# Fitting a helical minibinder to a Bacillota ATPase

The site on this ATPase from Bacillota poses a mixed chemical problem. Its strands and loops present hydrophobic side chains next to exposed backbone, with charged residues close by. A binder has to cover the nonpolar surface while giving partners to the polar groups it shields from water.

The target, possibly a single domain of the protein: MAVRHYFLGANTGGGFVSVYDEFCPPECGVFLWVLKGGPGCGKSSFMKAIGRAAEDAGLDVEYVLCSGDPDSVDGVYVPAWQVAYVDGTAPHVREVPFPAASGAYLDLGQFYRCEELVPKLSELMRLTERYRAHYARAYDELRQAKALHDELESVYNPHVDFDGVYKLAEDHIQKIKKSHCKPAENGVE

The 66-residue starting binder: SDEAREEAYKEYRRTIKSIYAYLKYRGSSDEKIFNILMKFLEGVAEDLREDQYEKLKDLIIELINS

This is the structural model for those sequences.
């Protein structure tokens, strides 16, 4: 039994960049379940439950970890069952290329209690607008910080003795290597 | 922001190694793996200093030639 974990994407100042489409592509012959649903609908918990069941059966399992939260998963593949599940919602939207033949969709939003949520629609809209506004400001601040840092570096870099810095670093590396070489090497040198 | 660039570099280095390991395990050709990894690197390049970009490019070449 092998349980493997992969990071196949990264968050950047410009958005999410990934190779998620390379996880269980159609030509590999695996039936792909694409999970859809809104916030908190249980996509990661569902995939962990699938993976746990396969692990308990002594089977190989592959997980795709969320780059923003490694305790969360964005995908699971069980080779022995020839089936995979992926979170197909933004920012890593994924679609089934050949419906019914290569995969299908699972809508976990069906487990929301709609009658309890409909009266809260105005509150949900207000909260969604506020959190999106906070995200937009955060991304804008990251872009501005990056631009200013690049400008700062451009002022400093021509005036830095990098050869001296690298020479100092090499000296420290050699001292570290000698301290990890145990008494026989230290005693001879 | 130096901390942000170093954290981004560490994340992208980890992710490049992880993508390589995955694609190699799945039996993708070295040519396909190189193209996918370089596309990923170009996608994250705006967050990197030039020396960090070159280090990640060297890593990709090193992985392919291993």
């Amino acid at each position: 039994m092998a349980v493997r974990h992969y990071f196949l994407g990264a968050n950047t100042g410009g958005g999410f960049v990934s190779v998620y489409d390379e996880f269980c592509p159609p030509e590999c012959g695996v039936f792909l379940w694409v999970l859809k649903g809104g916030p908190g609908c249980g996509k990661s918990s569902f995939m962990k439950a699938i993976g746990r069941a396969a692990e308990d059966a002594g089977l190989d399992v592959e997980y795709v970890l969320c780059s923003g939260d490694p305790d969360s998963v964005d995908g699971v593949y069980v080779p022995a069952w020839q089936v995979a599940y992926v979170d197909g919602t933004a920012p890593h939207v994924r679609e089934v290329p050949f419906p019914a033949a290569s995969g299908a969709y699972l809508d976990l939003g069906q487990f929301y209690r709609c009658e309890e949520l409909v009266p809260k629609l105005s509150e949900l809209m207000r909260l969604t607008e506020r959190y999106r506004a906070h995200y937009a400001r955060a991304y804008d601040e990251l872009r501005q910080a990056k631009a200013l840092h690049d400008e700062l570096e451009s002022v400093y870099n021509p005036h830095v003795d990098f050869d001296g810095v690298y020479k100092l670093a090499e000296d420290h590396i050699q001292k570290i290597k000698k301290s990890h070489c145990k008494p026989a090497e230290n005693g001879v040198e | 922001s130096d901390e942000a660039r170093e954290e981004a570099y560490k994340e992208y280095r980890r992710t490049i190694k992880s993508i390589y390991a995955y694609l190699k395990y799945r039996g993708s050709s070295d040519e396909k793996i190189f193209n996918i990894l370089m596309k990923f690197l170009e996608g994250v390049a705006e967050d990197l200093r030039e020396d960090q970009y070159e280090k990640l490019k060297d890593l990709i070449i090193e992985l392919i030639n291993s």

Two binder helices face the site, and each variant is made from the baseline, meaning the best design so far. All structures and binding outcomes here are predictions, untested by experiment.

## Tyr25→Phe and Lys32→Arg

Binder Tyr25, on helix 1, rests against target Arg4, while Lys32, on helix 2, forms a salt bridge with target Glu22. The likely effect of the two edits is that binding gets stronger.

Phe25 and Arg32 keep those contacts, and packing appears between binder Thr15 and target Leu8, and between binder Tyr22 and target Glu22. Helix 1 may sit more snugly, though neither edit can take sole credit. Both carry forward.

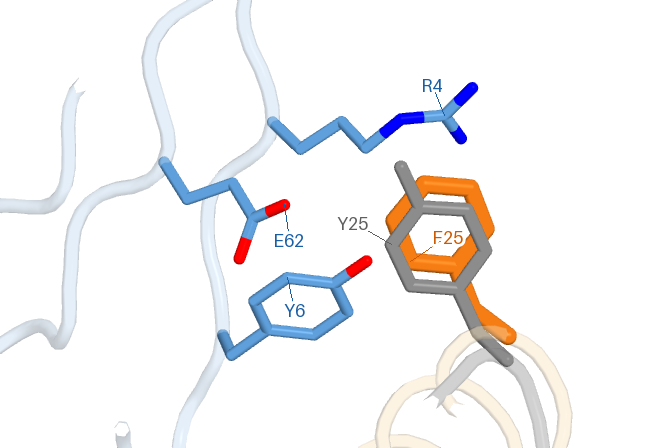
Tyr25→Phe near target Arg4, Tyr6 and Glu62, with the old side chain gray, the new one orange and target residues blue. These views use one predicted model apiece and draw its polar contacts as dashes; the text goes by what most predictions agree on, which may be fewer bonds.

## Ile19→Asn and Leu23→Phe

On helix 1, Ile19 lies against target Leu8 and Val19, and Leu23 against target Glu22. Here the pair sharply lowers predicted binding.

The variant has no reliable bound position. A polar amide on a hydrophobic patch is a plausible cause, but the larger Phe23 could also interfere.

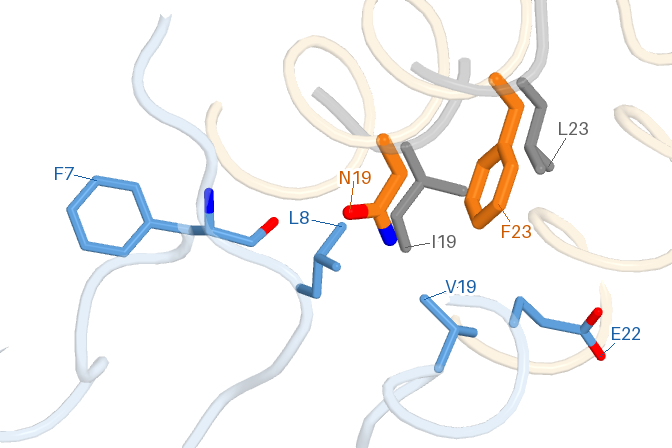
Ile19→Asn and Leu23→Phe with target Phe7, Leu8, Val19 and Glu22.

## Arg13→Trp and Ser18→Val

Binder Arg13 makes no consistent target contact, whereas Ser18, also on helix 1, touches target Phe7 and hydrogen-bonds to its backbone. According to the structural model, these edits greatly decrease binding.

Trp13 finds no partner either. Val18 meets target Tyr6 but lacks the hydroxyl for that bond, and binder Glu11, Tyr12 and Arg14 each lose a contact. The serine probably helps position this stretch of helix.

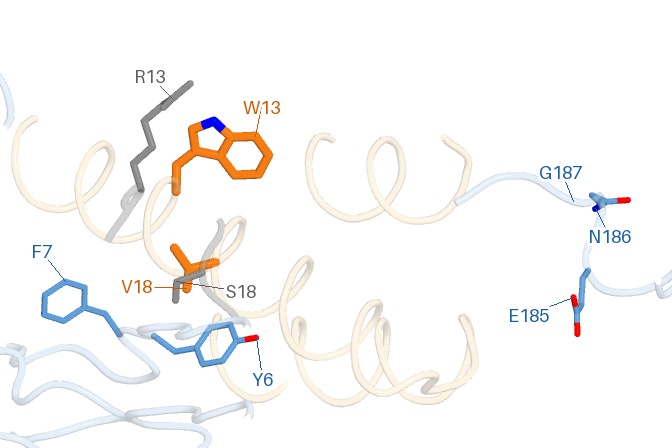
Ser18→Val and Arg13→Trp with target Tyr6, Phe7, Glu185, Asn186 and Gly187.

## Ile19→Met and Val44→Thr

Binder Ile19 covers target Leu8 and Val19, while Val44, on helix 2, covers target Thr12 and Val17. The expected effect is much weaker binding.

Met19 keeps both partners and reaches target Ser18, but Thr44 only grazes target Thr12, and binder Thr15 leaves target Leu8. Lost nonpolar packing at 44, a changed shape at 19, or both may be responsible.

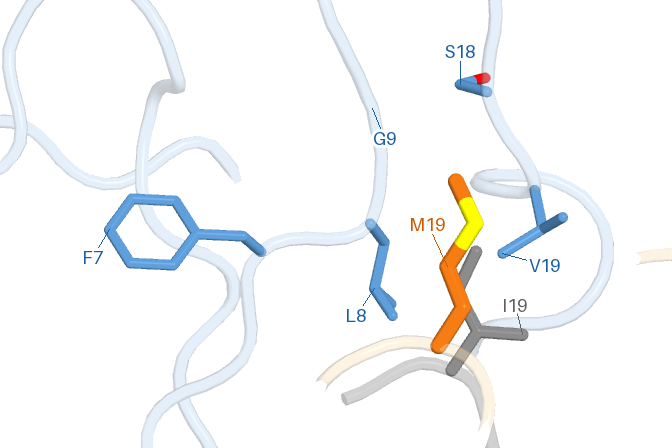
Ile19→Met with target Phe7, Leu8, Gly9, Ser18 and Val19.

## Ser18→Asn and Phe40→Ala

Binder Ser18 bonds to the backbone of target Phe7, and Phe40, on helix 2, spans target Ala10 and Val17. Here the edits lower modelled binding steeply.

No dependable pose emerges. Alanine presumably leaves a gap where the ring was, and asparagine may be too long to reproduce the serine's bond.

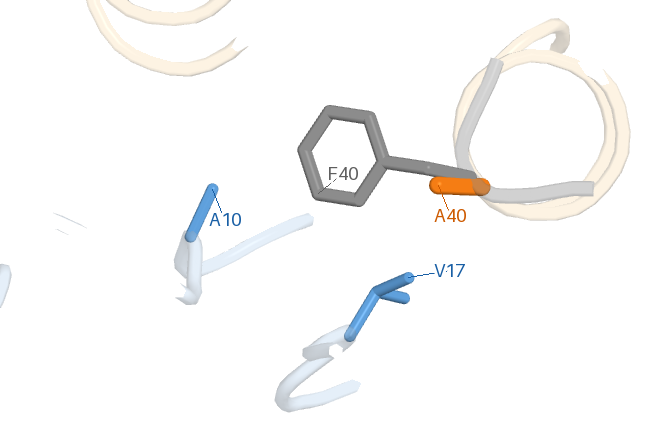
Phe40→Ala, laid onto the baseline's pose, with target Ala10 and Val17.

## Arg26→Lys and Glu46→Ile

Arg26, on helix 1, makes a salt bridge to target Glu62, and Glu46, on helix 2, just brushes target Lys146. According to the model, this pair increases binding.

Lys26 preserves the bridge, while Ile46 lightly touches target Thr12, Gly13, Gly14 and Lys146. A nonpolar side chain may suit the edge of that glycine-rich loop, but such faint contacts explain little, and the lysine could contribute. Both edits join the baseline.

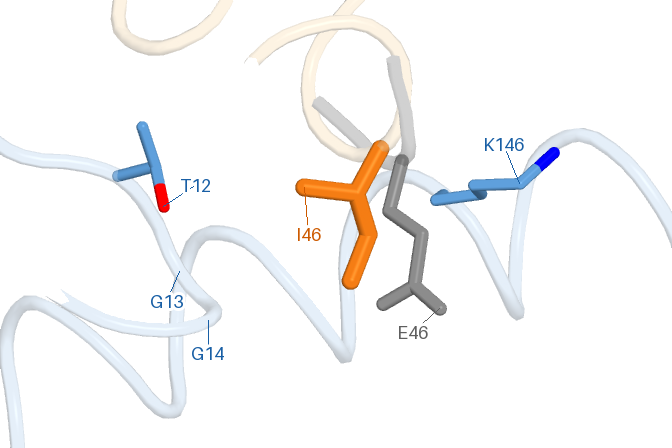
Glu46→Ile with target Thr12, Gly13, Gly14 and Lys146.

## Ile19→Lys and Phe25→Tyr

Binder Ile19 contacts target Leu8 and Val19, and binder Phe25 leans on target Arg4. The predicted effect is that binding gets far weaker.

The binder cannot be placed with confidence. Since the starting design accommodates Tyr25, suspicion falls on Lys19, which would put a charge against hydrophobic side chains.

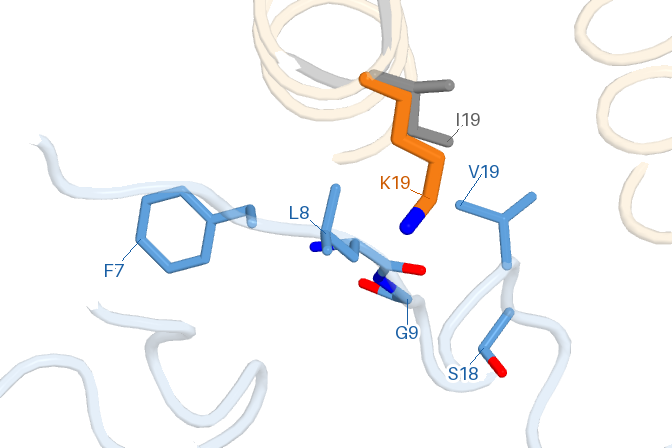
Ile19→Lys, laid onto the baseline's pose, with target Phe7, Leu8, Gly9, Ser18 and Val19.

## Lys17→Leu and Ala21→Asp

On helix 1, Lys17 has no lasting target contact and Ala21 only skims target Tyr6. Here the edits keep predicted binding about steady.

Leu17 stays unengaged and Asp21 skims the same tyrosine, so both positions seem peripheral enough to tolerate different chemistry. Neither edit is kept.

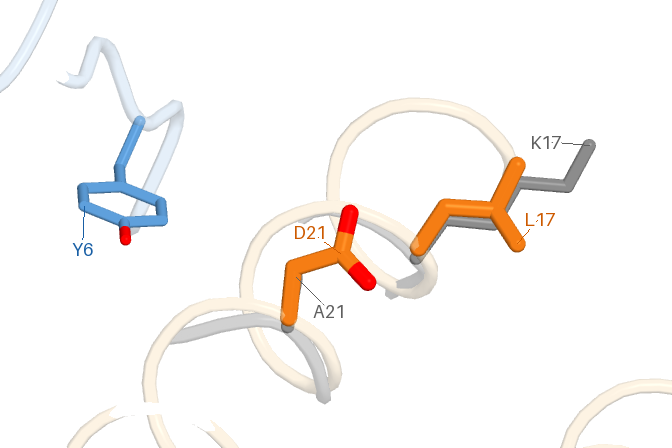
Ala21→Asp and Lys17→Leu with target Tyr6.

## Ser18→Ile and Ile19→Phe

These binder neighbours supply the hydrogen bond to target Phe7 and the packing against target Leu8 and Val19. According to the model, replacing both greatly decreases binding.

There is no trustworthy pose to inspect. The hydroxyl is gone, and two enlarged side chains could hold helix 1 off the surface.

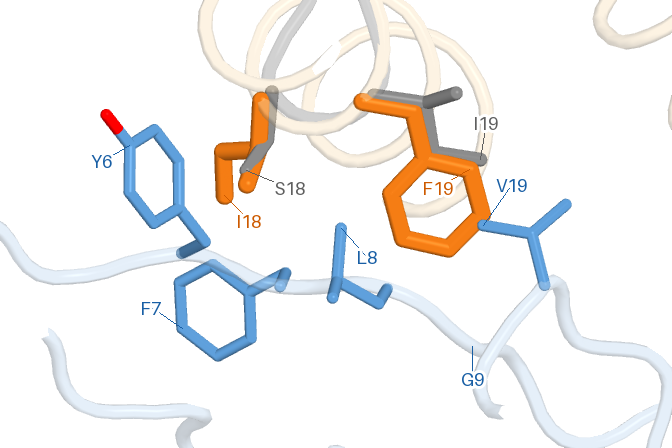
Ile19→Phe and Ser18→Ile, laid onto the baseline's pose, with target Tyr6, Phe7, Leu8, Gly9 and Val19.

## Ser18→Ala and Leu23→Thr

Binder Ser18 engages target Phe7, and binder Leu23 rests on target Glu22. The expected effect is a large loss of binding.

Ala18 makes only glancing contacts and Thr23 no steady ones. Interactions appear elsewhere, including a salt bridge from binder Arg32 to target Glu27, but do not compensate. Crowding is unlikely with alanine, so the missing hydroxyl fits all the position 18 variants better, though losing Leu23 may also matter.

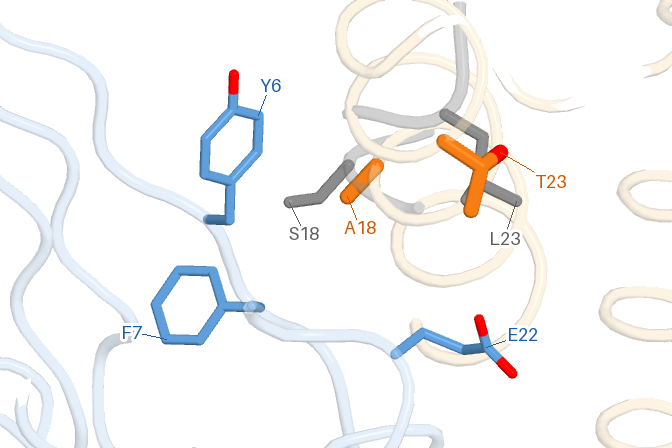
Ser18→Ala and Leu23→Thr with target Tyr6, Phe7 and Glu22.

## Ile19→Leu and Ile46→Met

Binder Ile19 sits on target Leu8 and Val19, while binder Ile46 brushes target Lys146 and the loop from Thr12 to Gly14. Here the edits sharply lower computed binding.

Leu19 keeps the same partners and Met46 settles against target Gly13 and Gly14, so the contacts do not explain the drop. Isoleucine's particular branching may matter at either position.

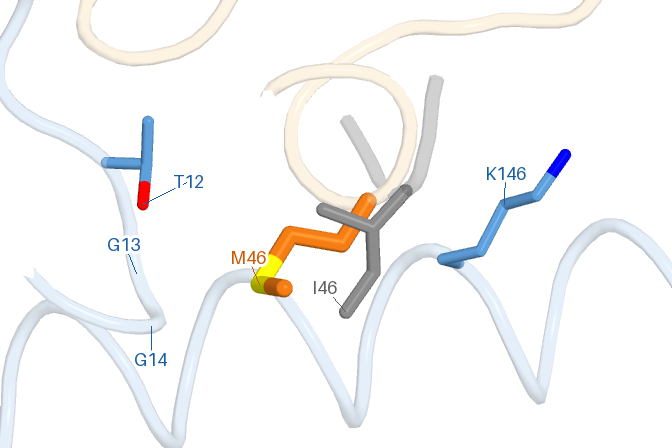
Ile46→Met with target Thr12, Gly13, Gly14 and Lys146.

## Lys26→Met and Phe40→Ile

Binder Lys26 pairs with target Glu62, and binder Phe40 covers target Ala10 and Val17. In the structural model, these edits decrease binding by a wide margin.

Neutral Met26 loses the salt bridge. Ile40 leaves target Ala10 and touches target Val17, Ser18 and Val19, while binder Val44 loses target Val17. Both the missing charge and the rearranged packing are plausible costs.

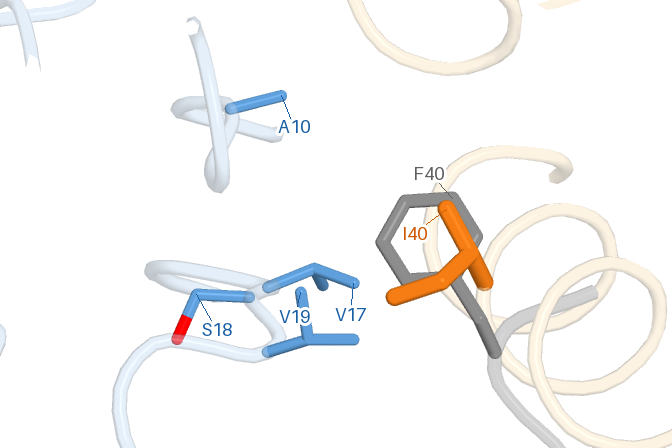
Phe40→Ile with target Ala10, Val17, Ser18 and Val19.

## Glu11→Arg and Lys26→Trp

On helix 1, Glu11 lies against target Ala10 and Lys26 bridges to target Glu62. The predicted effect is much weaker binding.

Arg11 trades its packing for a hydrogen bond to the backbone of target Asn11. Trp26 hydrogen-bonds to target Glu62 and reaches target Tyr77 and Pro79. These additions may not repay the lost ion pair, or the charge reversal at 11 may be costly.

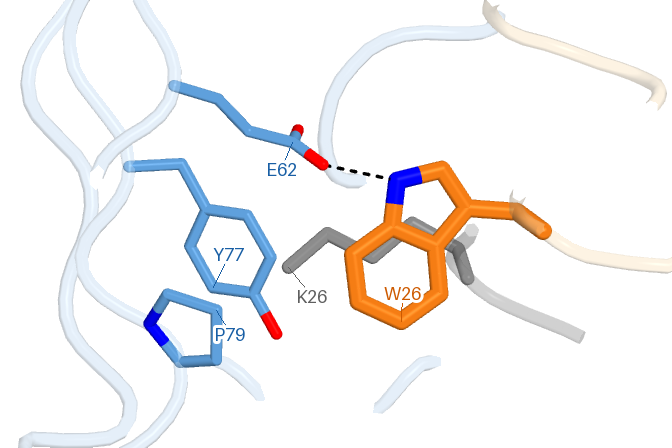
Lys26→Trp with target Glu62, Tyr77 and Pro79.

## Ala21→Asn and Gly43→Met

Binder Ala21 grazes target Tyr6, and Gly43, on helix 2, grazes target Thr12 and Val17. Here the pair lowers predicted binding.

Asn21 remains marginal, Met43 meets target Val17, and binder Thr15 gains a hydrogen bond to the backbone of target Gly9. None of that explains a loss. Since position 21 tolerates aspartate, I suspect the added bulk at 43.

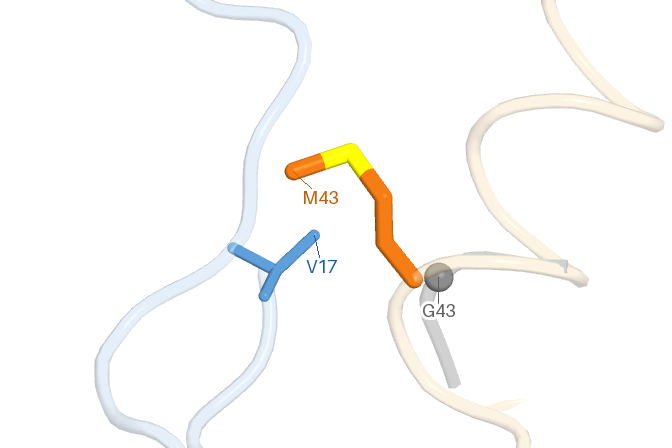
Gly43→Met with target Val17.

## Ile36→Leu and Val44→Glu

On helix 2, Ile36 contacts target Val19 and Glu22, and Val44 contacts target Thr12 and Val17. According to the model, these edits strongly decrease binding.

Leu36 retains only target Glu22 and Glu44 only target Thr12, while binder Tyr12 loses its bond to the backbone of target Asn11. Each edited position gives up a target valine, which probably weakens the hydrophobic seam, and a carboxylate there would be costly to desolvate.

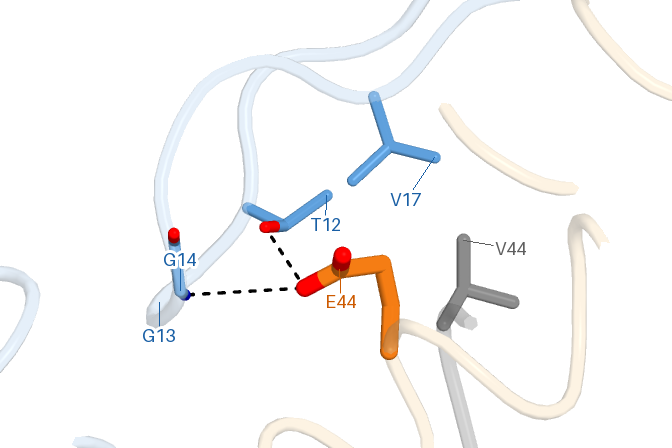
Val44→Glu with target Thr12, Gly13, Gly14 and Val17.

## Glu11→Asn and Gly43→Ser

Binder Glu11 rests on target Ala10, and binder Gly43 just reaches target Thr12 and Val17. The expected effect is that binding gets weaker.

The shorter asparagine only brushes target Ala10 and Asn11. Ser43 packs against target Val17 and binder Ile46 against target Lys146, but binder Asp47 loses target Thr12. Reduced reach at 11 or a small displacement of helix 2 could account for the decline.

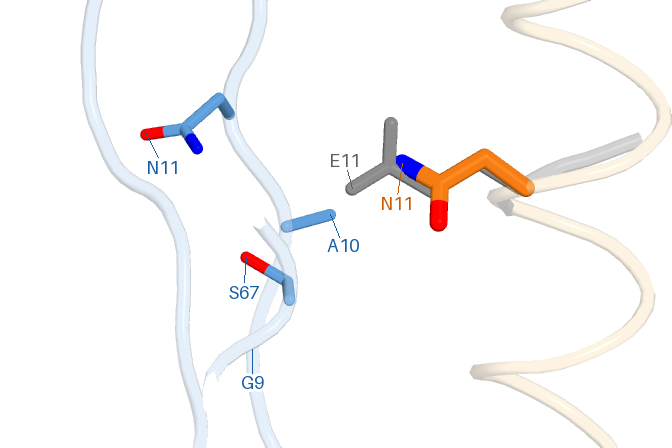
Binder Glu11→Asn with target Gly9, Ala10, Asn11 and Ser67.

## Arg14→Gly and Val44→Asn

Arg14, on helix 1, lies against target Phe7, and binder Val44 against target Thr12 and Val17. Here the edits lower modelled binding severely.

The bound arrangement becomes uncertain. Glycine removes the packing side chain and may loosen the helix, while asparagine, like threonine and glutamate before it, brings polarity to a position that seems to prefer hydrocarbon.

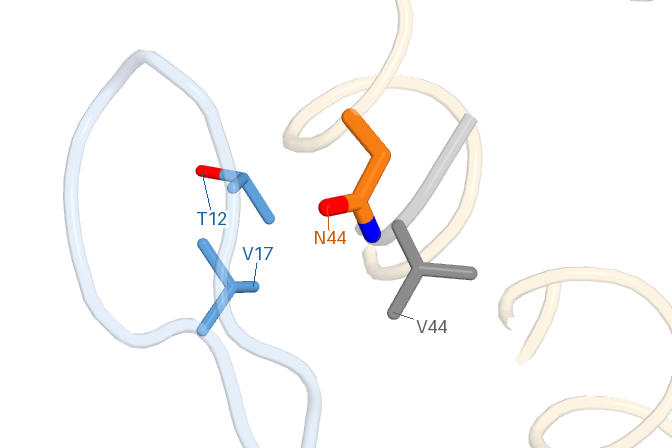
Val44→Asn, laid onto the baseline's pose, with target Thr12 and Val17.

## Ala21→Val and Tyr22→Trp

Binder Ala21 skims target Tyr6. Binder Tyr22 nestles among target Tyr6, Leu8, Glu22 and Phe23, hydrogen-bonding to that glutamate's backbone. According to the model, the edits decrease binding.

Val21 stays marginal. Trp22 keeps the packing partners but bonds to target Glu62 instead, and binder Leu23 loses target Glu22. The larger ring may fit at its neighbour's expense.

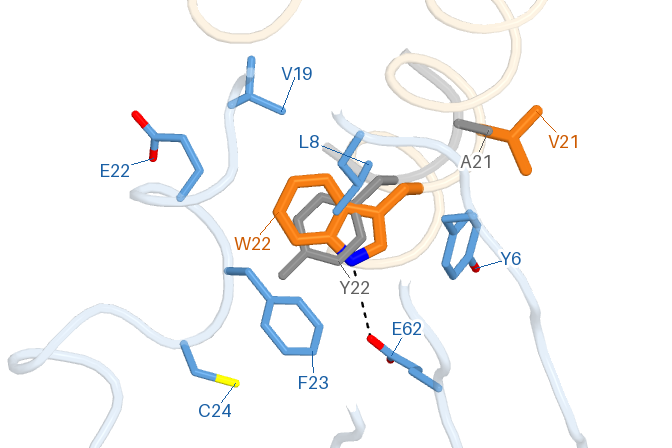
Tyr22→Trp and Ala21→Val with target Tyr6, Leu8, Val19, Glu22, Phe23, Cys24 and Glu62.

## What this target wants from a binder

The best design carries Tyr25→Phe, Arg26→Lys, Lys32→Arg and Glu46→Ile. Its interface is confidently modelled, and its predicted binding is far better than that of the starting design.

Its sequence: SDEAREEAYKEYRRTIKSIYAYLKFKGSSDERIFNILMKFLEGVAIDLREDQYEKLKDLIIELINS

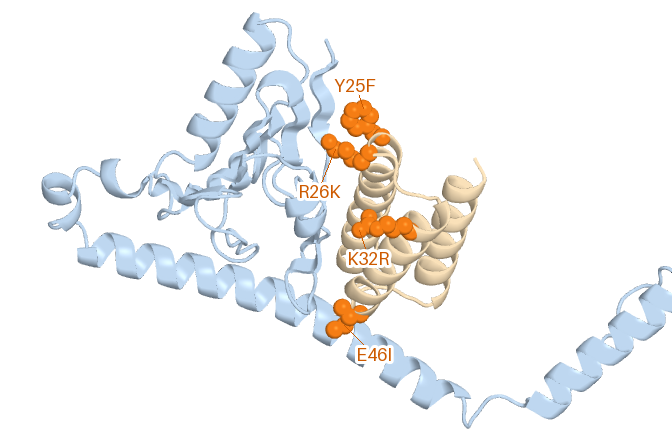
The final complex, with the target pale blue, the binder pale orange and side chains that differ from the start as orange spheres.

Because every edit comes in a pair, preferences at single positions remain inferences. On helix 1, the predictions favor a small hydroxyl at Ser18 for the backbone of target Phe7, isoleucine at 19 for target Leu8 and Val19, and tyrosine at 22 for both packing and a backbone bond. Binder Glu11, Arg14, Leu23 and Phe25 extend that face. On helix 2, they favor hydrophobic Ile36, Phe40 and Val44 across target Val19, Val17, Ala10 and Thr12, with glycine at 43 and isoleucine at 46. Positive charges at binder positions 26 and 32 match target Glu62 and Glu22.

The predictions argue against removing the hydroxyl at 18 or the charge at 26, putting polar groups at 19 or 44, reshaping 19, shrinking 40 or enlarging 43. They favor keeping this closely fitted core intact, with conservative changes at the salt bridges and bolder ones confined to the rim.